# Mutating a nanobody against a 4-oxalocrotonate tautomerase-like protein

The target was a bacterial 4-oxalocrotonate tautomerase-like domain-containing protein.

Target sequence: MPIVEVHLVEGAHTPTQLAGLLTGLSARYAEVLDSPLSRIRAYLTLHEPGHWSTGGEPGVPAPYFTAIVLAGRPAEQRHRLLAAFTDVVVDVLGVDREVVRGRIIQVDPDDWGIGGVPASAARRAEIAARES

Starting nanobody, numbered sequentially along the chain: QVQLAESGGGLVQPGGSLRLSCSASGGDFKKYELGWYRQAPGKQRELVASILDVGFIVTNYADSVKGRFTISRDNVEKRVYLEMNNLKPEDTAVYYCNAFYRRKHYWGQGTQVTVSS

Folding the sequences together gives this model.
């Protein structure tokens, strides 16, 4: 169940840009992973300008994303996610590409719940195919 | 930079329809989040609808106009439109075209819409 969160400075972007970011991140996630869109969670965390620092400068925007995927996806696919999420952030928010940072967090399928069932059990064949 | 000009305002009866148009010149039209705002006498300017094109279309509407108003854009002709249906007296206002990019708003001069019997 793929997750992506973007950290932003509150007030730097319009509601339309924020909606577009969530939609665009979800679409690219589904595309790169060949995953049903219904499995994707995308959300934002908006930080007060006084609670954010970039290069020691309070309130200077620099979008930062984290993404969670099940372990077993090839490195090439994970690298495509980093590029794709950066593209969406730049295109939608109009920020310089150089200020965008992001990471991918891999989670053991035994520790990922799908309706309360570990993904290692619920998605066994699907996960095995990714690891090959 | 970008210059905006509205047209299509006027007097219409309740339940009627109008289509506002806004032409843009200068600037890079595709980069802008485009929108319509309105201001009634004695009230603050409020967002009516906005539209952003980032490979797909994203729209946002004020709750008071959802289902009645439709925003659209034509990137070739550099125009943004507001189709207003089922107009009500409370829609009476000056409507402003807006373009937004990198924290800066650009405004047209406004067009009057009056909904009255």
């Amino acid at each position: 169940m793929p997750i992506v969160e973007v950290h932003l400075v509150e007030g730097a972007h319009t509601p339309t840009q924020l909606a577009g970011l969530l939609t665009g991140l979800s679409a690219r996630y589904a595309e790169v992973l060949d995953s049903p869109l219904s499995r994707i969670r995308a959300y934002l965390t908006l930080h007060e300008p006084g609670h954010w620092s970039t290069g020691g400068e309070p309130g200077v925007p620099a979008p930062y994303f984290t993404a969670i995927v099940l372990a077993g996806r090839p490195a090439e696919q994970r690298h495509r996610l980093l590029a794709a999420f950066t593209d969406v952030v730049v295109d939608v928010l109009g920020v310089d590409r150089e200020v965008v940072r992001g990471r991918i967090i891999q989670v053991d399928p035994d520790d990922w719940g799908i309706g309360g069932v570990p993904a290692s059990a619920a998605r066994r064949a699907e996960i095995a195919a990714r690891e090959s | 930079q970008v210059q905006l000009a509205e047209s299509g305002g006027g007097l219409v009866q309740p339940g009627g329809s109008l289509r506002l148009s806004c032409s843009a010149s200068g600037g890079d039209f595709k980069k802008y989040e485009l929108g319509w705002y309105r201001q009634a006498p004695g009230k603050q300017r409020e967002l009516v609808a906005s539209i952003l094109d980032v490979g797909f279309i994203v729209t946002n509407y004020a709750d008071s106009v959802k289902g009645r108003f439709t925003i659209s854009r034509d990137n070739v002709e550099k125009r943004v439109y507001l189709e207003m249906n089922n107009l009500k007296p409370e829609d009476t206002a000056v409507y402003y075209c807006n373009a937004f990019y990198r924290r800066k708003h650009y405004w047209g001069q406004g067009t009057q819409v009056t909904v009255s019997s």

All structures were computed, and every effect on binding was predicted from them rather than measured.

## Round 1: Isoleucine for Val58

With isoleucine in place of Val58, the predicted verdict for binding was impairment. In the nanobody's CDR2 loop, valine had rested against target Thr16, Ala19 and Gly20, whereas the variant could not be placed with confidence. The extra carbon may have fitted poorly in this version of the loop. The starting design remained the reference.

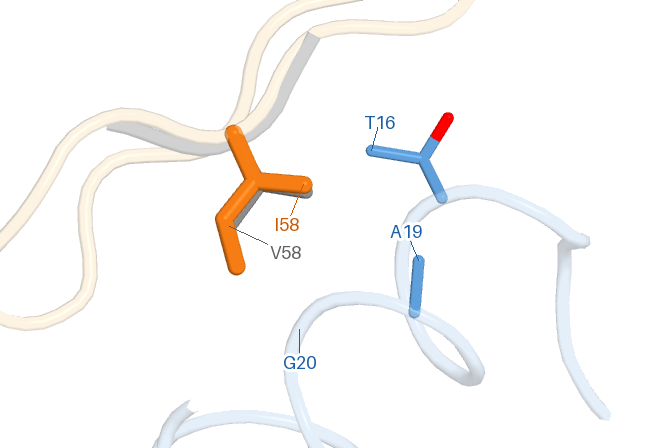
Isoleucine (orange) in place of Val58 (gray), with target Thr16, Ala19 and Gly20 in blue. In every panel, a dashed line is a polar contact in that particular model; the text follows the consensus of the predictions, so the two can differ.

## Round 2: Isoleucine for Val58, arginine for Tyr101, valine for Lys104

The variant with isoleucine in place of Val58, arginine in place of Tyr101 and valine in place of Lys104 showed a large loss in predicted affinity. In CDR3, Tyr101 had only grazed target Gly94, and Lys104 had made no lasting contact. No reliable pose emerged to show which mutation was responsible, and all were discarded.

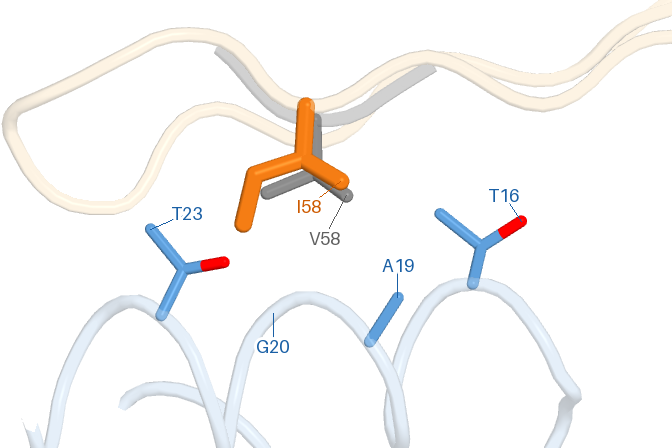
Isoleucine in place of Val58, with target Thr16, Ala19, Gly20 and Thr23.

## Round 3: Isoleucine for Phe56

Isoleucine in place of Phe56 sharply reduced modelled affinity. The CDR2 ring had lain across Gly20, Thr23 and Gly24 of a target helix, and without it the pose became uncertain. Glycines leave a helix surface open, which probably suited a flat ring better than a branched chain. Phenylalanine stayed.

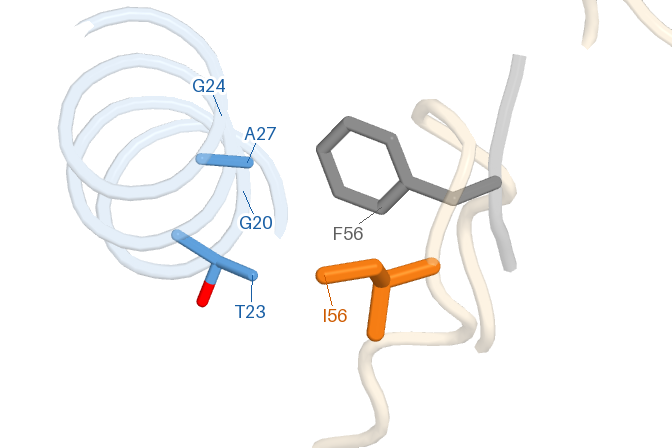
Isoleucine in place of Phe56, with target Gly20, Thr23, Gly24 and Ala27.

## Round 4: Leucine for Gly55, isoleucine for Val58, arginine for Tyr101

With leucine in place of Gly55, isoleucine in place of Val58 and arginine in place of Tyr101, the computed verdict was improvement. Leucine reached from CDR2 to target Val88, where glycine had offered no steady contact. Ile58 added target Thr23 to valine's contacts, while Arg101 merely brushed target Val90, Asp91 and Gly94. Nearby, binder Val54 gained target Asp91, and binder Phe56 exchanged target Gly20 for Ala27.

Broader nonpolar packing may have helped, although no mutation could be credited individually. Isoleucine had been unfavorable alone, so its companions evidently mattered. This variant became the reference.

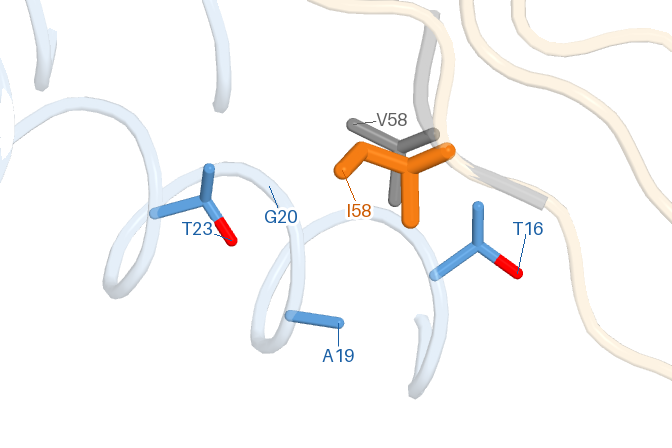
Isoleucine in place of Val58, with target Thr16, Ala19, Gly20 and Thr23.

## Round 5: Glutamine for Glu33

The variant with glutamine in place of Glu33 showed a loss in predicted affinity. This CDR1 glutamate had packed against and hydrogen-bonded to target Thr14 and Thr16. Glutamine preserved the packing but lost the bond to Thr16, suggesting that a carboxylate served the paired threonines better than an amide. Glutamate was retained.

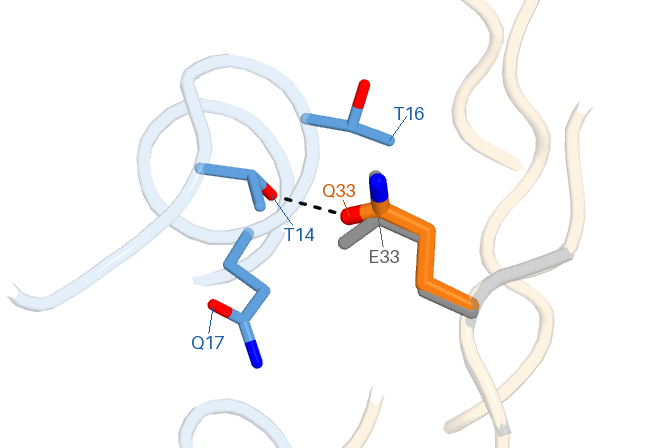
Glutamine in place of Glu33, with target Thr14, Thr16 and Gln17.

## Round 6: Tyrosine for Glu33

Tyrosine in place of Glu33 greatly reduced expected affinity. The model no longer settled on a binding position, plausibly because the bulky ring could not reproduce glutamate's hydrogen bonds to target Thr14 and Thr16. The reference stood.

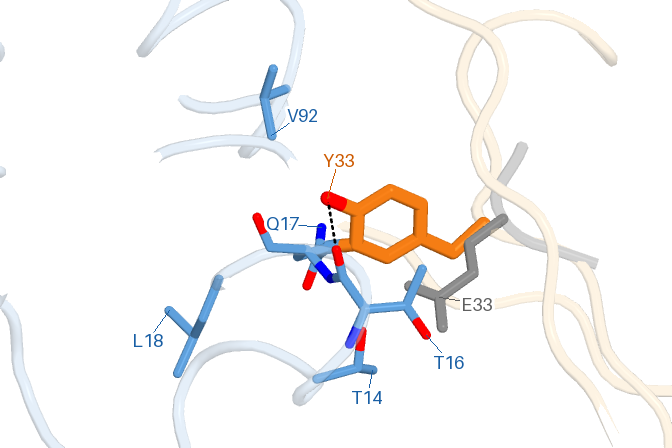
Tyrosine in place of Glu33, with target Thr14, Thr16, Gln17, Leu18 and Val92.

## Round 7: Glutamate for Leu52

With glutamate in place of Leu52, the predicted verdict was severe impairment. The CDR2 leucine had nestled against target Thr16 and Gln17, but the variant had no dependable pose. Although those neighbors were polar, neither could balance a negative charge, so burying one was probably costly. Leucine was kept.

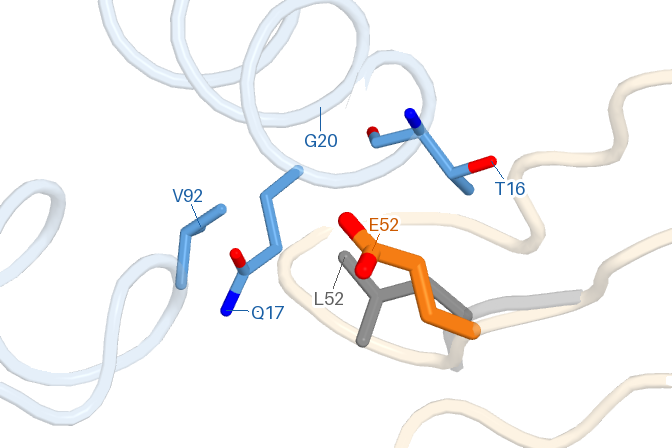
Glutamate in place of Leu52, laid onto the reference pose, with target Thr16, Gln17, Gly20 and Val92.

## Round 8: Asparagine for Ser50, glutamine for Leu55, serine for Arg101

The variant with asparagine in place of Ser50, glutamine in place of Leu55 and serine in place of Arg101 showed a large loss in computed affinity. Ser50 in CDR2 had hydrogen-bonded to target Thr16, Leu55 had covered target Val88, and Arg101 had made only glancing contacts. Disturbing the bond or the nonpolar patch could have contributed, but the uncertain pose left the cause open. None was adopted.

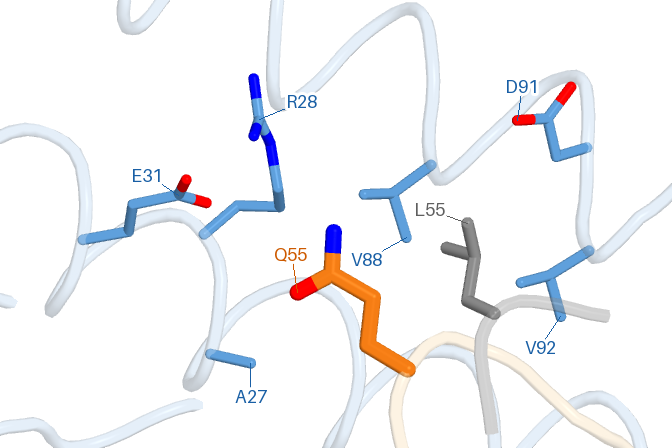
Glutamine in place of Leu55, with target residues including Arg28, Val88 and Val92.

## Round 9: Serine for Glu33, tryptophan for Leu55, serine for Phe56

Serine in place of Glu33, tryptophan in place of Leu55 and serine in place of Phe56 together reduced predicted affinity steeply. They removed the carboxylate at target Thr14 and Thr16, added bulk beside target Val88 and took the ring off the target helix. Any of these might explain the lack of a convincing pose, and the set was dropped.

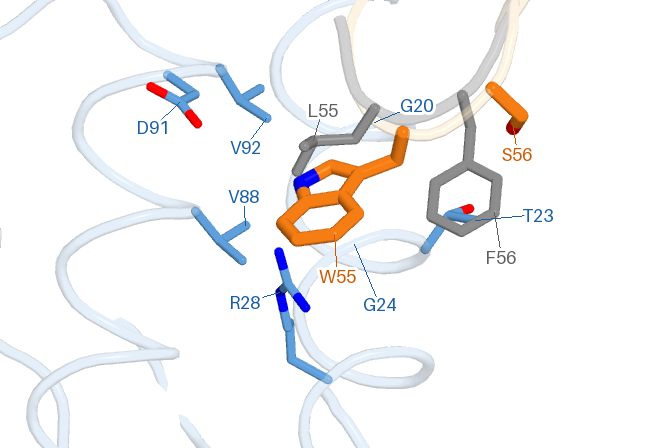
Tryptophan in place of Leu55 and serine in place of Phe56, with target residues including Thr23, Gly24 and Val88.

## Round 10: Glycine for Ser50, Phe56 and Arg102

With glycine in place of each of Ser50, Phe56 and Arg102, the modelled verdict was severe impairment. Arg102 in CDR3 had hydrogen-bonded to the backbone of target Gly94 and formed a salt bridge with target Asp96. Its side chain disappeared along with the serine hydroxyl and the aromatic ring, and glycine may also have loosened the loops. No trustworthy pose remained, and the reference was unchanged.

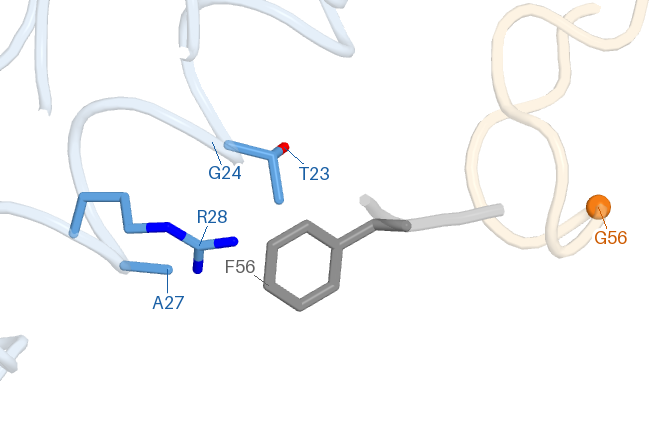
Glycine in place of Phe56, laid onto the reference pose, with target Thr23, Gly24, Ala27 and Arg28.

## Round 11: Threonine for Arg102

The variant with threonine in place of Arg102 showed a gain in predicted affinity. Threonine gave up the salt bridge and hydrogen bond and simply leaned on target Gly94. Meanwhile, binder Arg101 gained a backbone hydrogen bond to target Gln17 and a hydrogen bond to the backbone of target Asp91. A smaller neighbor may have let Arg101 settle closer, outweighing the lost charge pair. This became the reference.

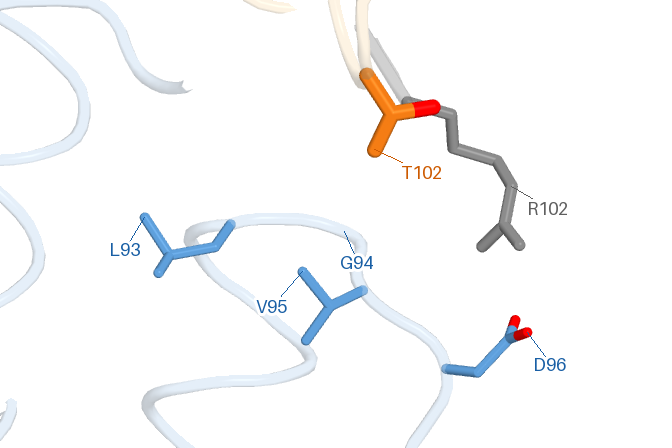
Threonine in place of Arg102, with target Leu93, Gly94, Val95 and Asp96.

## Round 12: Valine for Ile58, leucine for Phe100 and Arg101

Valine in place of Ile58, with leucine in place of both Phe100 and Arg101, greatly reduced computed affinity. Valine kept isoleucine's contacts with target Thr16 and Gly20 and added target Ala19. In CDR3, however, Phe100 had pressed on target Thr14 and Gln17, whereas leucine scarcely reached Thr14. Position 101 lost its hydrogen bonds, and binder Thr102 left target Gly94. The contacts implicated CDR3 without isolating either leucine, and the variant was rejected.

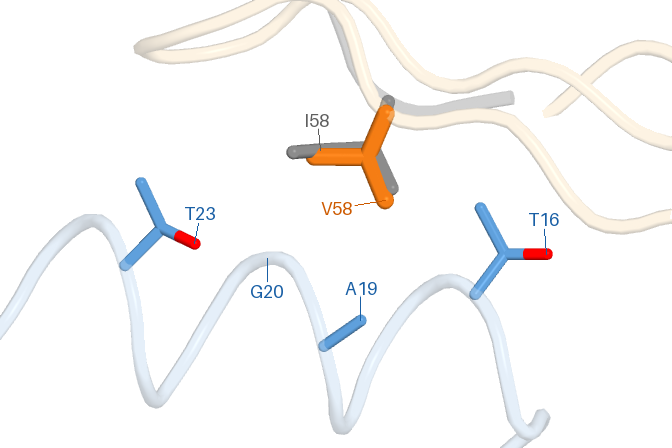
Valine in place of Ile58, with target Thr16, Ala19, Gly20 and Thr23.

## Round 13: Serine for Glu33 and Arg101, glutamine for Leu52

With serine in place of both Glu33 and Arg101, and glutamine in place of Leu52, the predicted verdict was severe impairment. Between them, the original residues had engaged target Thr14, Thr16, Gln17 and Asp91. The serines were probably too short to replace the side-chain bonds, though the variant's placement was too doubtful to tell. Nothing was carried forward.

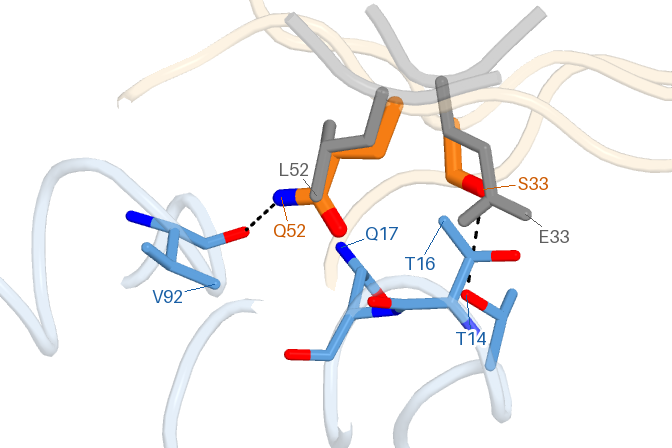
Glutamine in place of Leu52 and serine in place of Glu33, with target Thr14, Thr16, Gln17 and Val92.

## Round 14: Proline for Phe100

The variant with proline in place of Phe100 showed a large loss in modelled affinity. Proline still met target Thr14, but both it and binder Leu52 lost target Gln17. Binder Arg101 also lost its hydrogen bonds, and a new one from binder Thr102 to the backbone of target Leu93 did not compensate. Proline's constrained backbone or the missing aromatic ring may have shifted CDR3. Phenylalanine remained.

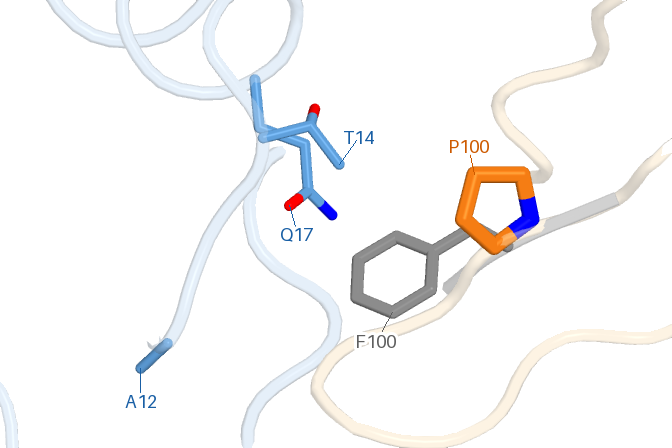
Proline in place of Phe100, with target Ala12, Thr14 and Gln17.

## Round 15: Arginine for Val54

Arginine in place of Val54 strongly reduced expected affinity. The CDR2 valine had sat against target Asp91 and Val92. Arginine might in principle have paired with the aspartate, yet no credible pose was found, suggesting that the site preferred a compact nonpolar group. Valine was retained.

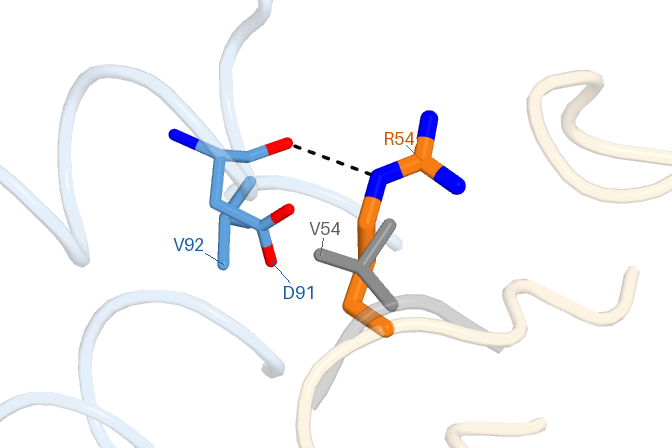
Arginine in place of Val54, with target Asp91 and Val92.

## Round 16: Isoleucine for Ser50

With isoleucine in place of Ser50, the computed verdict was severe impairment. Isoleucine lacked a hydroxyl to bond with target Thr16 and probably crowded that polar spot. The nanobody's position became uncertain, and the mutation was discarded.

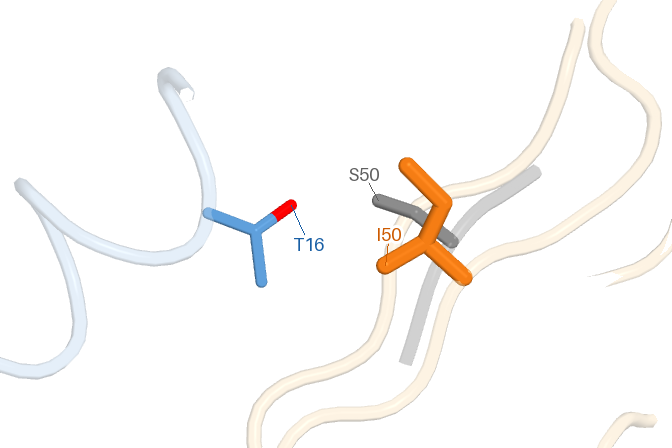
Isoleucine in place of Ser50, with target Thr16.

## Round 17: Aspartate for Ser50

The variant with aspartate in place of Ser50 showed a loss in predicted affinity. Aspartate kept the hydrogen bond to target Thr16 and added packing there, but binder Glu33 lost its own bond to that threonine. The two carboxylates may have repelled each other or competed for one partner. Serine stayed.

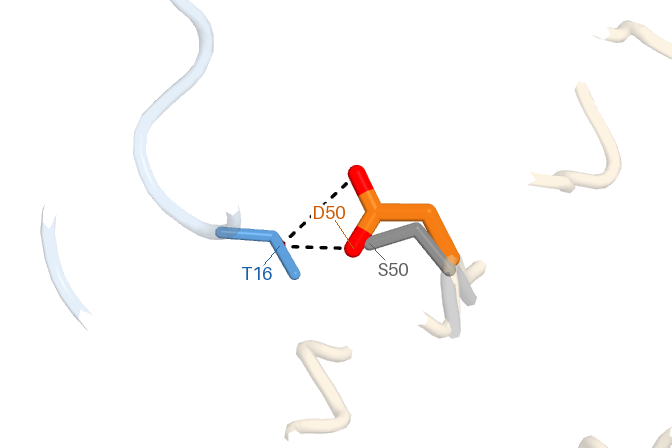
Aspartate in place of Ser50, with target Thr16.

## Round 18: Valine for Lys104

Valine in place of Lys104 enhanced modelled affinity. Neither residue at this CDR3 position touched the target steadily, and binder Thr102 lost its packing against target Gly94, so the contacts did not explain the gain. The mutation, previously discarded within the combination of round 2, now joined the reference.

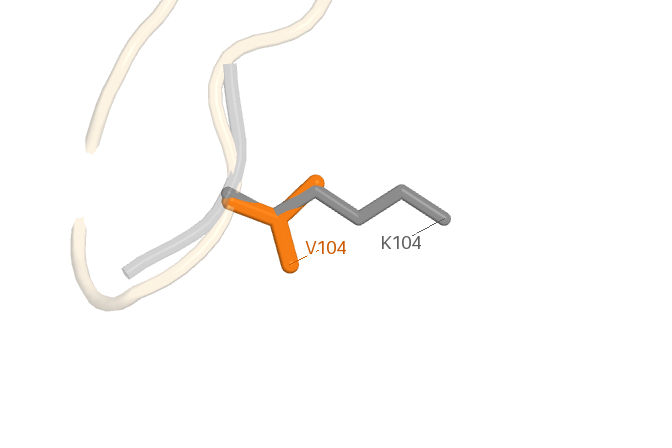
Valine in place of Lys104, with no target residue near enough to draw.

## The resulting design

The best design came from round 18 and carried Leu55, Ile58, Arg101, Thr102 and Val104. It was predicted to bind far better than the starting nanobody, with moderate confidence in the modelled interface.

Final sequence: QVQLAESGGGLVQPGGSLRLSCSASGGDFKKYELGWYRQAPGKQRELVASILDVLFIITNYADSVKGRFTISRDNVEKRVYLEMNNLKPEDTAVYYCNAFRTRVHYWGQGTQVTVSS

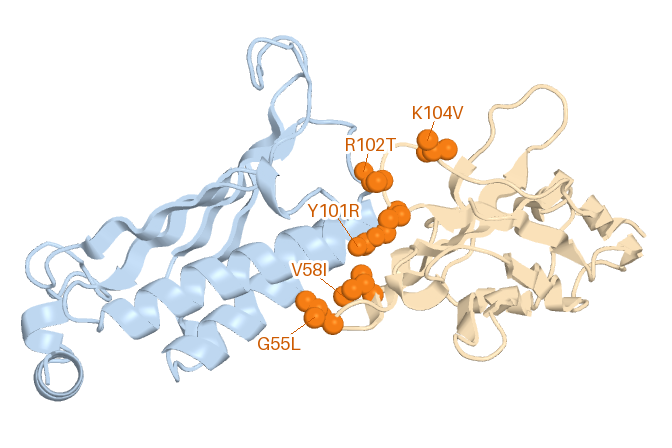
The final complex, with the target pale blue, the nanobody pale orange and side chains that differ from the start as orange spheres.

## What this target wanted from a binder

The predictions favored specific polar partners on the binder: glutamate at 33 for target Thr14 and Thr16, and a small, neutral serine at 50 for target Thr16. Along the adjoining target helix, they favored nonpolar packing from binder Leu52 and a flat ring at 56. Binder Val54 and Leu55 extended this surface to target Val88, Asp91 and Val92, although binder Leu55 and Ile58 were favored only within a combination.

In CDR3, the predictions favored phenylalanine at 100 against target Thr14 and Gln17, and arginine at 101, which in the final model bonded to target Gln17 and the backbone of target Val90 and Asp91. Threonine at 102 and valine at 104 were preferred despite ending with no steady contact.

They disfavored charge at binder positions 50, 52 and 54, bulky replacements at 33 and 50, and removal of the aromatic rings at 56 and 100.